# Side-Chain Substitutions in a Minibinder against a RelE/ParE Toxin

A tyrosine stood out on the helical face of the target, offering a ring to lean against and a hydroxyl for hydrogen bonding. It belonged to a bacterial RelE/ParE family toxin from a type II toxin-antitoxin system, here paired with a 66-residue minibinder. All structures and binding effects were computed, and none was tested experimentally.

Target sequence: MAYRVDISIPALADAEDAYFWVKHHSPTTAGDWYEGLLSAINSLENSPLRCPLAPENADVTLEVRQLLYGKRQQQYRVLFGIEYDDEAGEQIVRVYRIWHSARRKATAEDIKEGHVKQGP

Starting binder sequence: SEEEEIEELLEDFLEFLEILVKKSKNGLSKETREALLEPFERRFPPEYAELFEKAIDELEEIAKKQ

The predicted pose of the binder on its target:
């Protein structure tokens, strides 16, 4: 069974920031890196529960999981949850944020910004 | 030069868009397209706004043909 994967508007902005950061530091590989990031996010359509709970989960009311992508200076954390979308009548994977692994732990407010529904 | 810097940034942003559209099964929603305009406007002079809209339309047409 496959989930629909939804990238929230804040997470999309995070992805843009990540792309430009990687492009600045590794201009010839940033495109492939970014395509890989989106492929990793899309893979959450299958078995998203394979990803462990994020450390943020201790401080927020939502169940937050993380998928690690990339290595070394280019490692990012994809923070997501599984939500029921009342309008679609199905569970979805919603990507809340996409943050560099060296960045501070996200707060409940940061996660809630990515929880906002991305409607048609 | 400033013009060269803007052109390089534009090329990078178009690459970002191309990959995003390529990896989106159903193209970009209206909300997503609107959300991308704000970051674009922060990075580029306002005379590039028409190019942005045209580029997204063309990339989505290409993706539909797969």
């Amino acid at each position: 069974m496959a989930y629909r994967v939804d990238i929230s508007i804040p997470a999309l902005a995070d992805a843009e920031d990540a792309y430009f950061w990687v492009k600045h530091h590794s201009p010839t590989t940033a495109g492939d890196w970014y395509e890989g990031l989106l492929s990793a996010i899309n893979s959450l359509e299958n078995s998203p529960l394979r990803c462990p709970l994020a450390p943020e989960n201790a401080d927020v009311t939502l169940e937050v999981r993380q998928l690690l992508y990339g290595k070394r200076q280019q490692q990012y954390r994809v923070l997501f949850g599984i939500e029921y979308d009342d309008e679609a009548g199905e569970q979805i994977v919603r990507v809340y944020r996409i943050w560099h692994s060296a960045r501070r732990k996200a707060t409940a407010e940061d996660i809630k910004e990515g929880h906002v529904k991305q409607g048609p | 030069s400033e013009e060269e810097e803007i052109e390089e940034l534009l090329e990078d942003f178009l690459e970002f868009l191309e990959i995003l559209v390529k990896k989106s099964k159903n193209g970009l929603s209206k909300e997503t397209r609107e959300a991308l305009l704000e970051p674009f406007e922060r990075r580029f002079p306002p005379e590039y706004a028409e190019l942005f809209e045209k580029a997204i339309d063309e990339l989505e047409e290409i993706a539909k043909k797969q």

The binder's first helix ran past this tyrosine, target Tyr19, and across target Phe20, Tyr34 and Leu38. Its second helix met target Ile9, Leu12 and Glu16. Each step made substitutions in the best design so far, called the reference, and was judged against it.

## Asp12 to Thr and Leu36 to Phe

This step examined Asp12 to Thr with Leu36 to Phe, and predicted binding was greatly diminished. Binder Asp12 had formed a salt bridge with target Lys23 and a backbone hydrogen bond to target Tyr19, while binder Leu36 had rested against target Leu12. The variant could not be placed reliably on the target, so the cause remained unclear. Both substitutions were discarded.

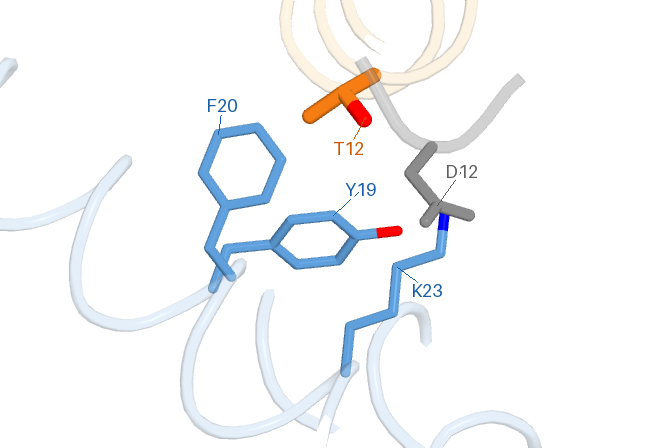
Binder Asp12 to Thr, with the old side chain in gray, the new in orange, and target Tyr19, Phe20 and Lys23 in blue. Dashes in these pictures mark polar contacts in a single prediction; the text follows the consensus of the predictions, so the two can differ.

## Leu20 to Ile and Lys23 to Tyr

Swapping in Leu20 to Ile and Lys23 to Tyr was predicted to leave a much weaker binder. Binder position 20 exchanged target Leu12 for Leu38. The new tyrosine kept the backbone hydrogen bond to target Asn42 but lost the lysine's salt bridge to target Glu35 and hydrogen bond to target Ser39. Either altered packing or lost polar contacts could have been responsible, and the reference stood.

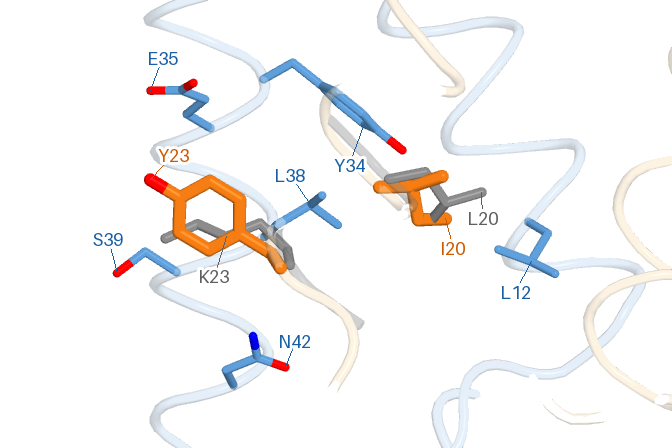
Binder Leu20 to Ile and Lys23 to Tyr beside target Leu12, Glu35, Leu38, Ser39 and Asn42.

## Phe16 to Val and Leu20 to Trp

Modeled engagement by the variant carrying Phe16 to Val and Leu20 to Trp waned sharply. Valine retained target Tyr19 and Tyr34 but no longer reached target Glu16. Tryptophan spread across target Ile7, Leu12 and Leu38 and hydrogen-bonded to Tyr34, yet salt bridges to target Glu45 and Glu16 disappeared elsewhere. Richer local contact had evidently not made a better interface, and the pair was dropped.

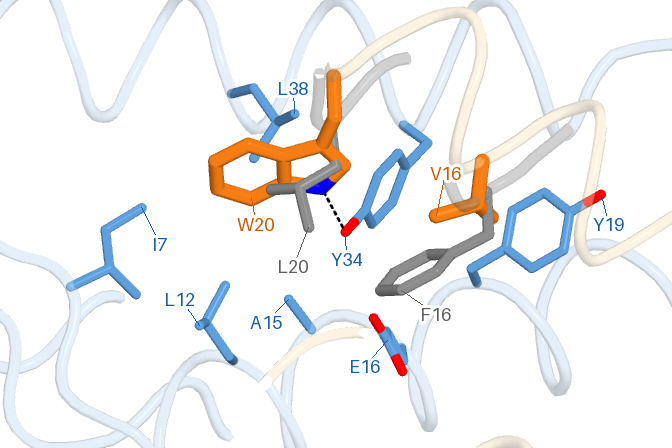
Binder Phe16 to Val and Leu20 to Trp among target Ile7, Leu12, Glu16, Tyr19, Tyr34 and Leu38.

## Phe16 to Arg and Thr32 to Trp

Phe16 to Arg with Thr32 to Trp left computed affinity far lower. Binder Phe16 had lain against target Tyr19 and Tyr34, while binder Thr32 had only grazed target Leu12. No dependable binding arrangement emerged for the variant. Burying a charge among aromatic rings was a plausible penalty, although the bulky tryptophan might also have interfered. Neither was kept.

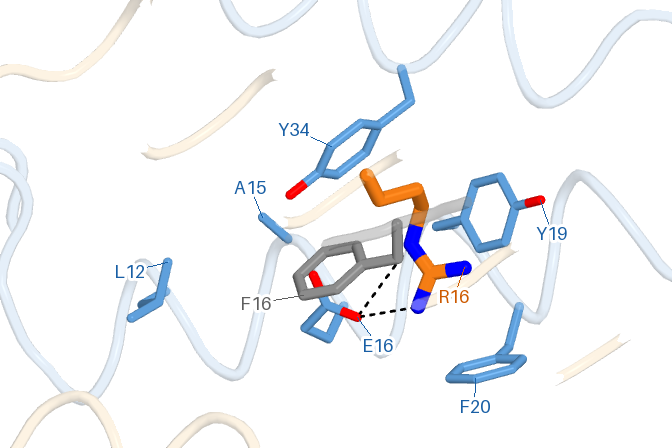
Binder Phe16 to Arg near target Glu16, Tyr19, Phe20 and Tyr34.

## Leu37 to Arg and Pro39 to Leu

With Leu37 to Arg and Pro39 to Leu, the predicted strength of binding grew. Both lay in the binder's second helix, where position 37 made no lasting target contact before or after. Proline had touched target Glu16, whereas leucine met the nonpolar target residues Leu12 and Ala13. The binder shifted, bringing its Leu20 onto target Leu38 and parting its Asp12 from target Lys23.

Leucine probably suited this hydrophobic patch, and it generally supports a helix better than proline, but neither substitution was tested alone. Both entered the reference.

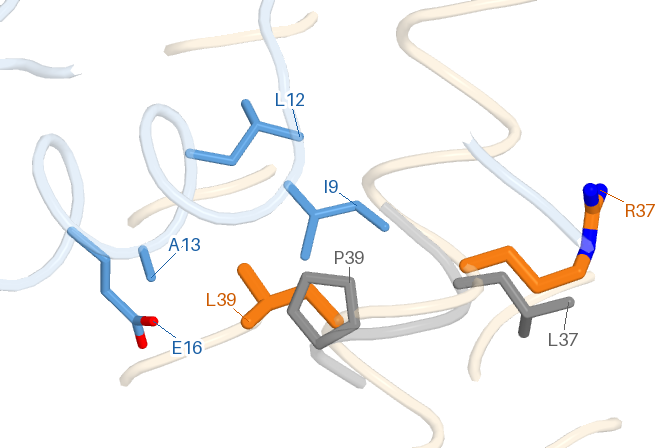
Binder Pro39 to Leu and Leu37 to Arg with target Ile9, Leu12, Ala13 and Glu16, the old binder overlaid on the new pose.

## Phe16 to Ser

Here Phe16 to Ser was examined, and predicted binding was diminished by it. In the reference, the ring had contacted target Ala15, Glu16 and Tyr34. Serine touched target Tyr19 and Tyr34 but lacked the earlier backbone hydrogen bond to Tyr34. A small polar side chain presumably filled this space poorly, so phenylalanine stayed.

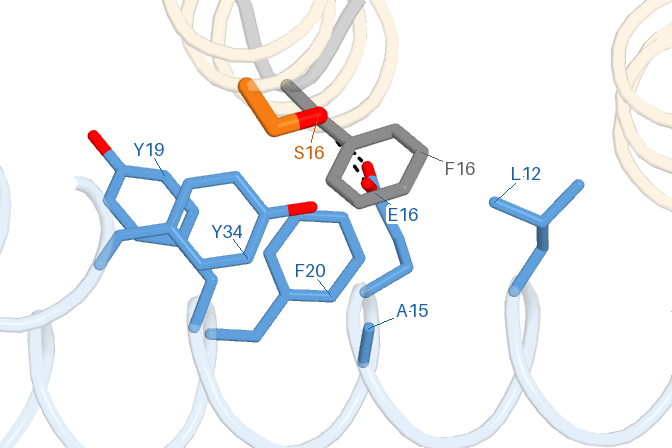
Binder Phe16 to Ser beside target Ala15, Glu16, Tyr19 and Tyr34.

## Glu15 to Arg and Leu39 to Trp

Introducing Glu15 to Arg and Leu39 to Trp was predicted to give a far weaker binder. Binder Glu15 had hydrogen-bonded to target Tyr19 and paired with target Lys23. Arginine reversed that charge and merely brushed the tyrosine. Tryptophan kept target Leu12 and Ala13 and added Glu16. The lost polar contacts offered a likely explanation, though crowding by tryptophan remained possible. The reference was retained.

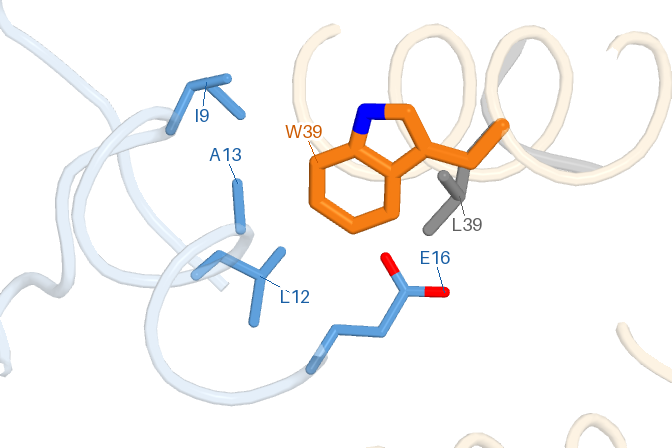
Binder Leu39 to Trp with target Ile9, Leu12, Ala13 and Glu16, the old binder overlaid on the new pose.

## Phe16 to Met and Leu20 to Met

With Phe16 to Met and Leu20 to Met, computed engagement of the target waned greatly. Binder Met16 retained target Glu16 and Tyr34 but lost Ala15 and the backbone hydrogen bond. Binder Met20 added target Leu12 and Tyr34 to the existing Leu38 contact. Flexible methionines may have cost more to hold in place than their packing repaid. Both were set aside.

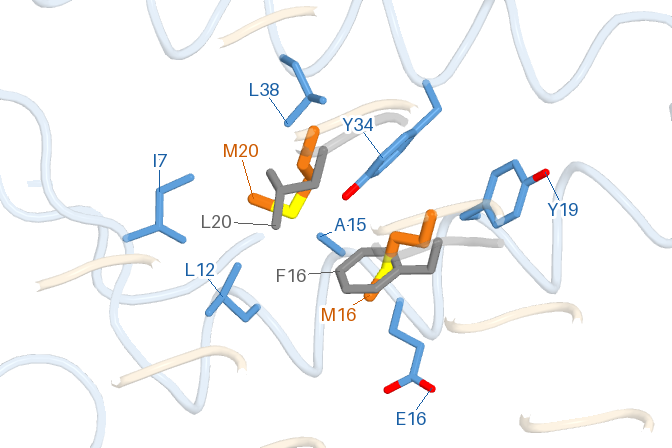
Binder Phe16 to Met and Leu20 to Met among target Leu12, Ala15, Glu16, Tyr34 and Leu38.

## Asp12 to Ser

Asp12 to Ser left predicted affinity higher. In the reference, this first-helix aspartate had contacted only target Phe20. Serine nestled against target Tyr19, Phe20 and Lys23 and restored the backbone hydrogen bond to Tyr19. The binder shifted again, setting its Phe13 against target Phe20 and its Phe16 against target Tyr19, while its Leu20 left target Leu38.

A small, neutral side chain apparently let the helix settle better against the target's rings. Ser12 was carried forward.

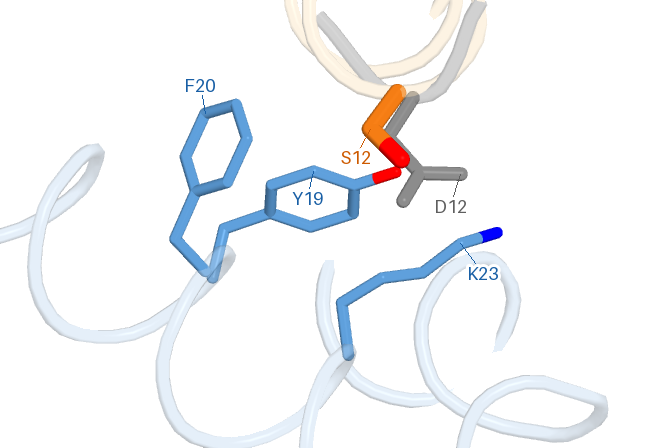
Binder Asp12 to Ser with target Tyr19, Phe20 and Lys23, the old binder overlaid on the new pose.

## Glu31 to Val

For the Glu31 to Val variant, the modeled strength of binding shrank considerably. The second-helix glutamate had touched target Gln118 and Gly119, whereas valine met target Asp6. The binder moved, gaining hydrogen bonds to target Asp6 and Ile7 but separating its Ser12 from target Tyr19 and Lys23. That trade was apparently unfavorable, and Glu31 stayed.

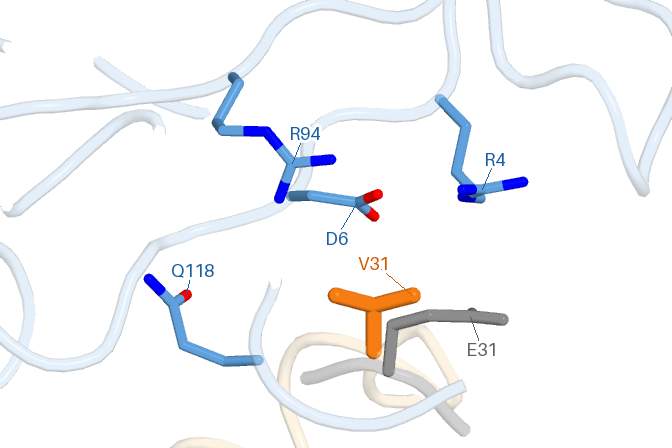
Binder Glu31 to Val with target Arg4, Asp6, Arg94 and Gln118, the old binder overlaid on the new pose.

## Asn26 to Arg

This step examined Asn26 to Arg, which greatly diminished predicted binding. Neither residue at this binder loop position touched the target consistently. Binder Glu15 lost its packing against target Tyr19, but the contacts did not explain so large an effect. The substitution was dropped.

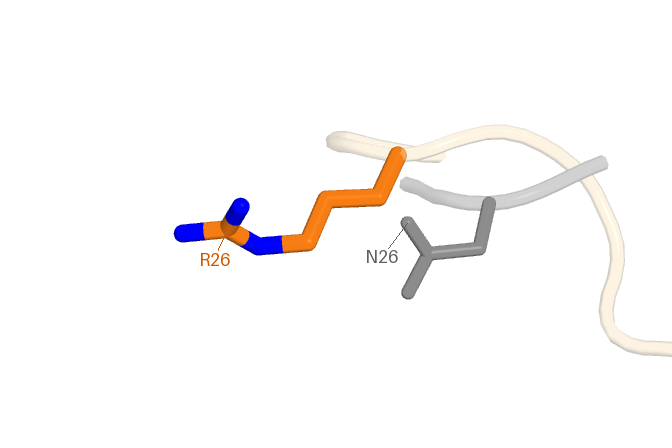
Binder Asn26 to Arg, with no target residue near enough to show.

## Leu20 to Phe and Thr32 to Ile

Swapping in Leu20 to Phe and Thr32 to Ile was predicted to leave a stronger binder. Binder Leu20 had reached only target Leu12, whereas phenylalanine spanned target Leu12 and Leu38. Binder position 32 traded a hydrogen bond to target Gln118 for nonpolar contact with target Leu12, which binder Leu39 also regained.

Both helices thus gathered around one target leucine, plausibly shielding it better from water. The credit belonged to the pair, which joined the reference.

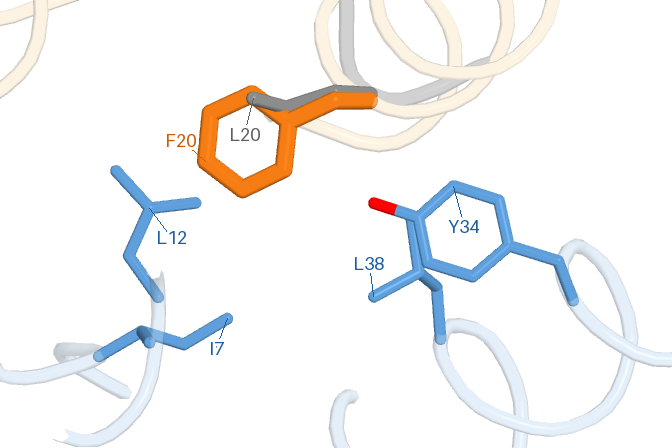
Binder Leu20 to Phe among target Ile7, Leu12, Tyr34 and Leu38.

## Asn26 to Arg, revisited

When Asn26 to Arg was made in the new reference, modeled engagement persisted essentially unchanged. Asparagine had only skimmed target Arg4. Arginine lay against that like-charged residue and formed a salt bridge with target Asp6, so repulsion and attraction may have canceled. It was not adopted, but the contrast with its earlier result suggested that a substitution's effect depended on the surrounding design.

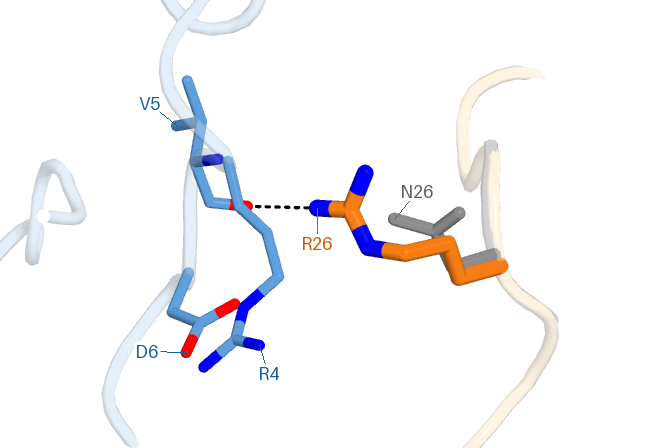
Binder Asn26 to Arg beside target Arg4, Val5 and Asp6.

## Lys22 to Arg

Lys22 to Arg seemed to leave predicted affinity about where it was. Both side chains formed a salt bridge from the first helix to target Glu35, suggesting that either positive group served. Lys22 remained.

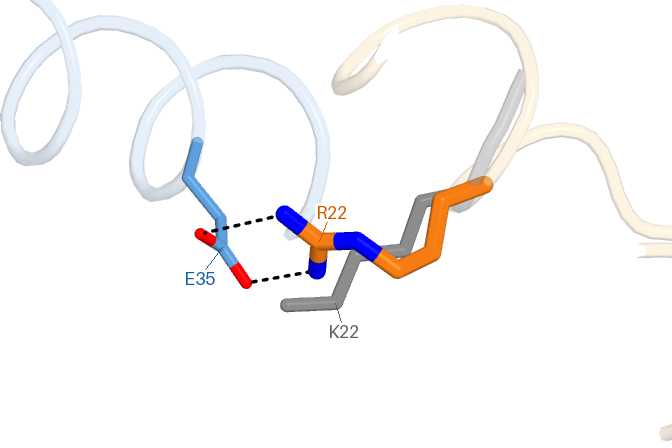
Binder Lys22 to Arg beside target Glu35.

## Lys23 to Asn and Asn26 to Arg

With Lys23 to Asn and Asn26 to Arg, the computed strength of binding held roughly level. Binder Asn23 gave up target Glu35 and Ser39 but preserved contact with target Leu38 and the backbone hydrogen bond to target Asn42. Binder Arg26 again approached target Arg4. The lysine's extra contacts therefore appeared dispensable in this setting. The reference was unchanged.

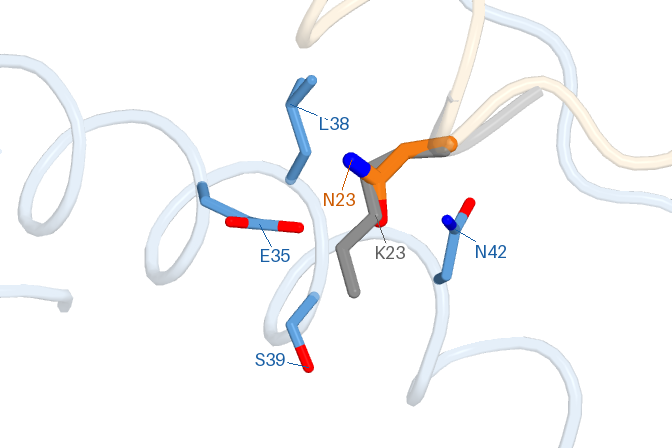
Binder Lys23 to Asn near target Glu35, Leu38, Ser39 and Asn42.

## Lys23 to Ser and Leu39 to Phe

Here Lys23 to Ser was examined with Leu39 to Phe, and predicted binding was severely diminished. Serine retained only target Leu38 and, unlike asparagine, lost the backbone hydrogen bond to target Asn42. Phenylalanine met the same target residues as leucine, namely Leu12, Ala13 and Glu16. Farther away, binder Ser12 lost target Tyr19, suggesting that one or both substitutions had unsettled the first helix. Neither was kept.

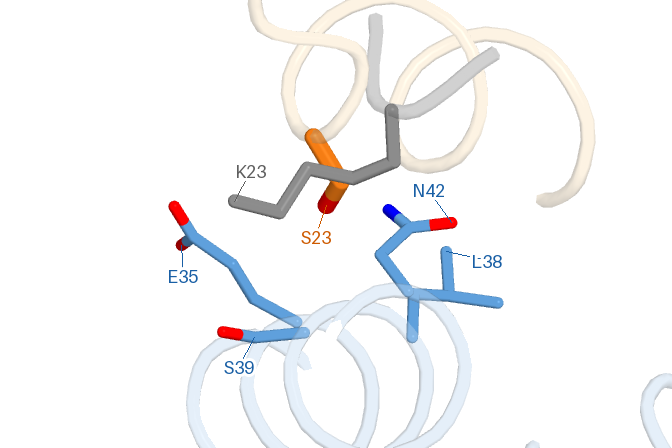
Binder Lys23 to Ser near target Glu35, Leu38, Ser39 and Asn42.

## Phe20 to Ile

Introducing Phe20 to Ile was predicted to leave a much weaker binder. Isoleucine touched target Tyr34 instead of bridging target Leu12 and Leu38, and binder Leu39 also lost target Leu12. Hydrophobicity alone seemed insufficient, since this shorter side chain, branched close to the backbone, lacked the ring's reach. Binder Phe20 stayed.

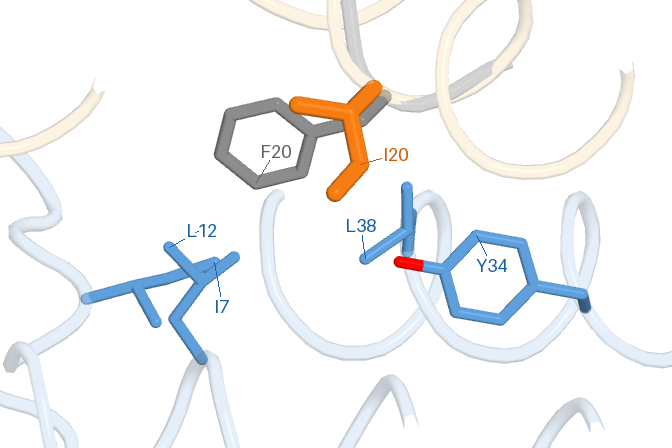
Binder Phe20 to Ile among target Ile7, Leu12, Tyr34 and Leu38.

## Ile19 to Leu and Leu36 to Glu

With Ile19 to Leu and Leu36 to Glu, modeled engagement waned steeply. The binder shifted, and its position 19 left target Gly31 and Glu35 for target Glu16, Tyr19 and Phe20, while keeping Tyr34. Binder position 36 lost target Leu12 and placed a negative charge near target Glu16. Repulsion plausibly contributed, although the substitutions were not separated. Both were discarded.

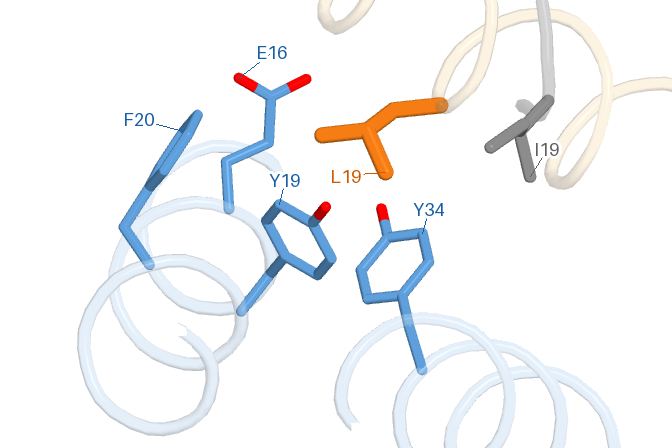
Binder Ile19 to Leu with target Glu16, Tyr19, Phe20 and Tyr34, the old binder overlaid on the new pose.

## The resulting design

The best design carried Asp12 to Ser, Leu20 to Phe, Thr32 to Ile, Leu37 to Arg and Pro39 to Leu. It was predicted to bind far better than the starting binder, and its interface was modeled with confidence.

Final binder sequence: SEEEEIEELLESFLEFLEIFVKKSKNGLSKEIREALRELFERRFPPEYAELFEKAIDELEEIAKKQ

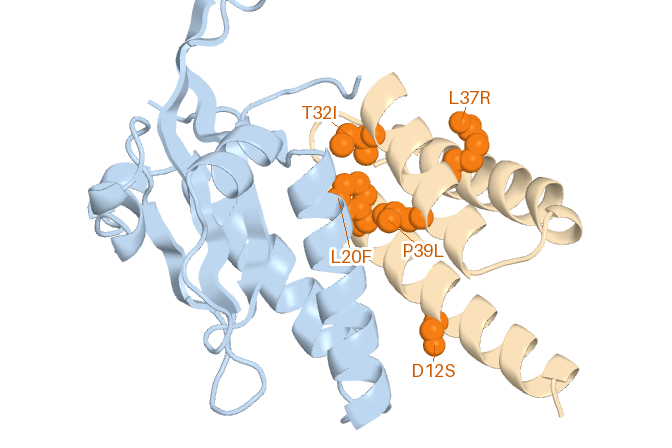
The final complex, with the target in pale blue, the binder in pale orange and the substituted side chains as orange spheres.

## What the target wanted from a binder

Around target Tyr19, Phe20 and Tyr34, the predictions favored a small serine at binder position 12 and a phenylalanine at 16, flanked by nonpolar binder Leu9, Phe13 and Ile19. Around target Leu12, they favored a hydrophobic cluster of binder Phe20, Ile32, Leu36 and Leu39, with the ring extending to target Leu38. Single substitutions supported the choices at positions 12, 16 and 20 most directly.

Complementary charges bordered these patches. Binder Glu15 paired with target Lys23, while binder Lys22, Lys25 and Arg43 met target Glu35, Glu45 and Glu16, respectively. Arginine also served at binder position 22, as did asparagine at 23, where it preserved the backbone hydrogen bond to target Asn42.

The predictions disfavored serine at binder position 16, isoleucine at 20 and valine at 31, while arginine at 26 was neutral at best. Paired substitutions cautioned, less conclusively, against charge at 16 or 36, a reversed charge at 15 and aromatic bulk at 39. New contacts did not pay when the hold of binder Ser12 on target Tyr19 was lost along the way.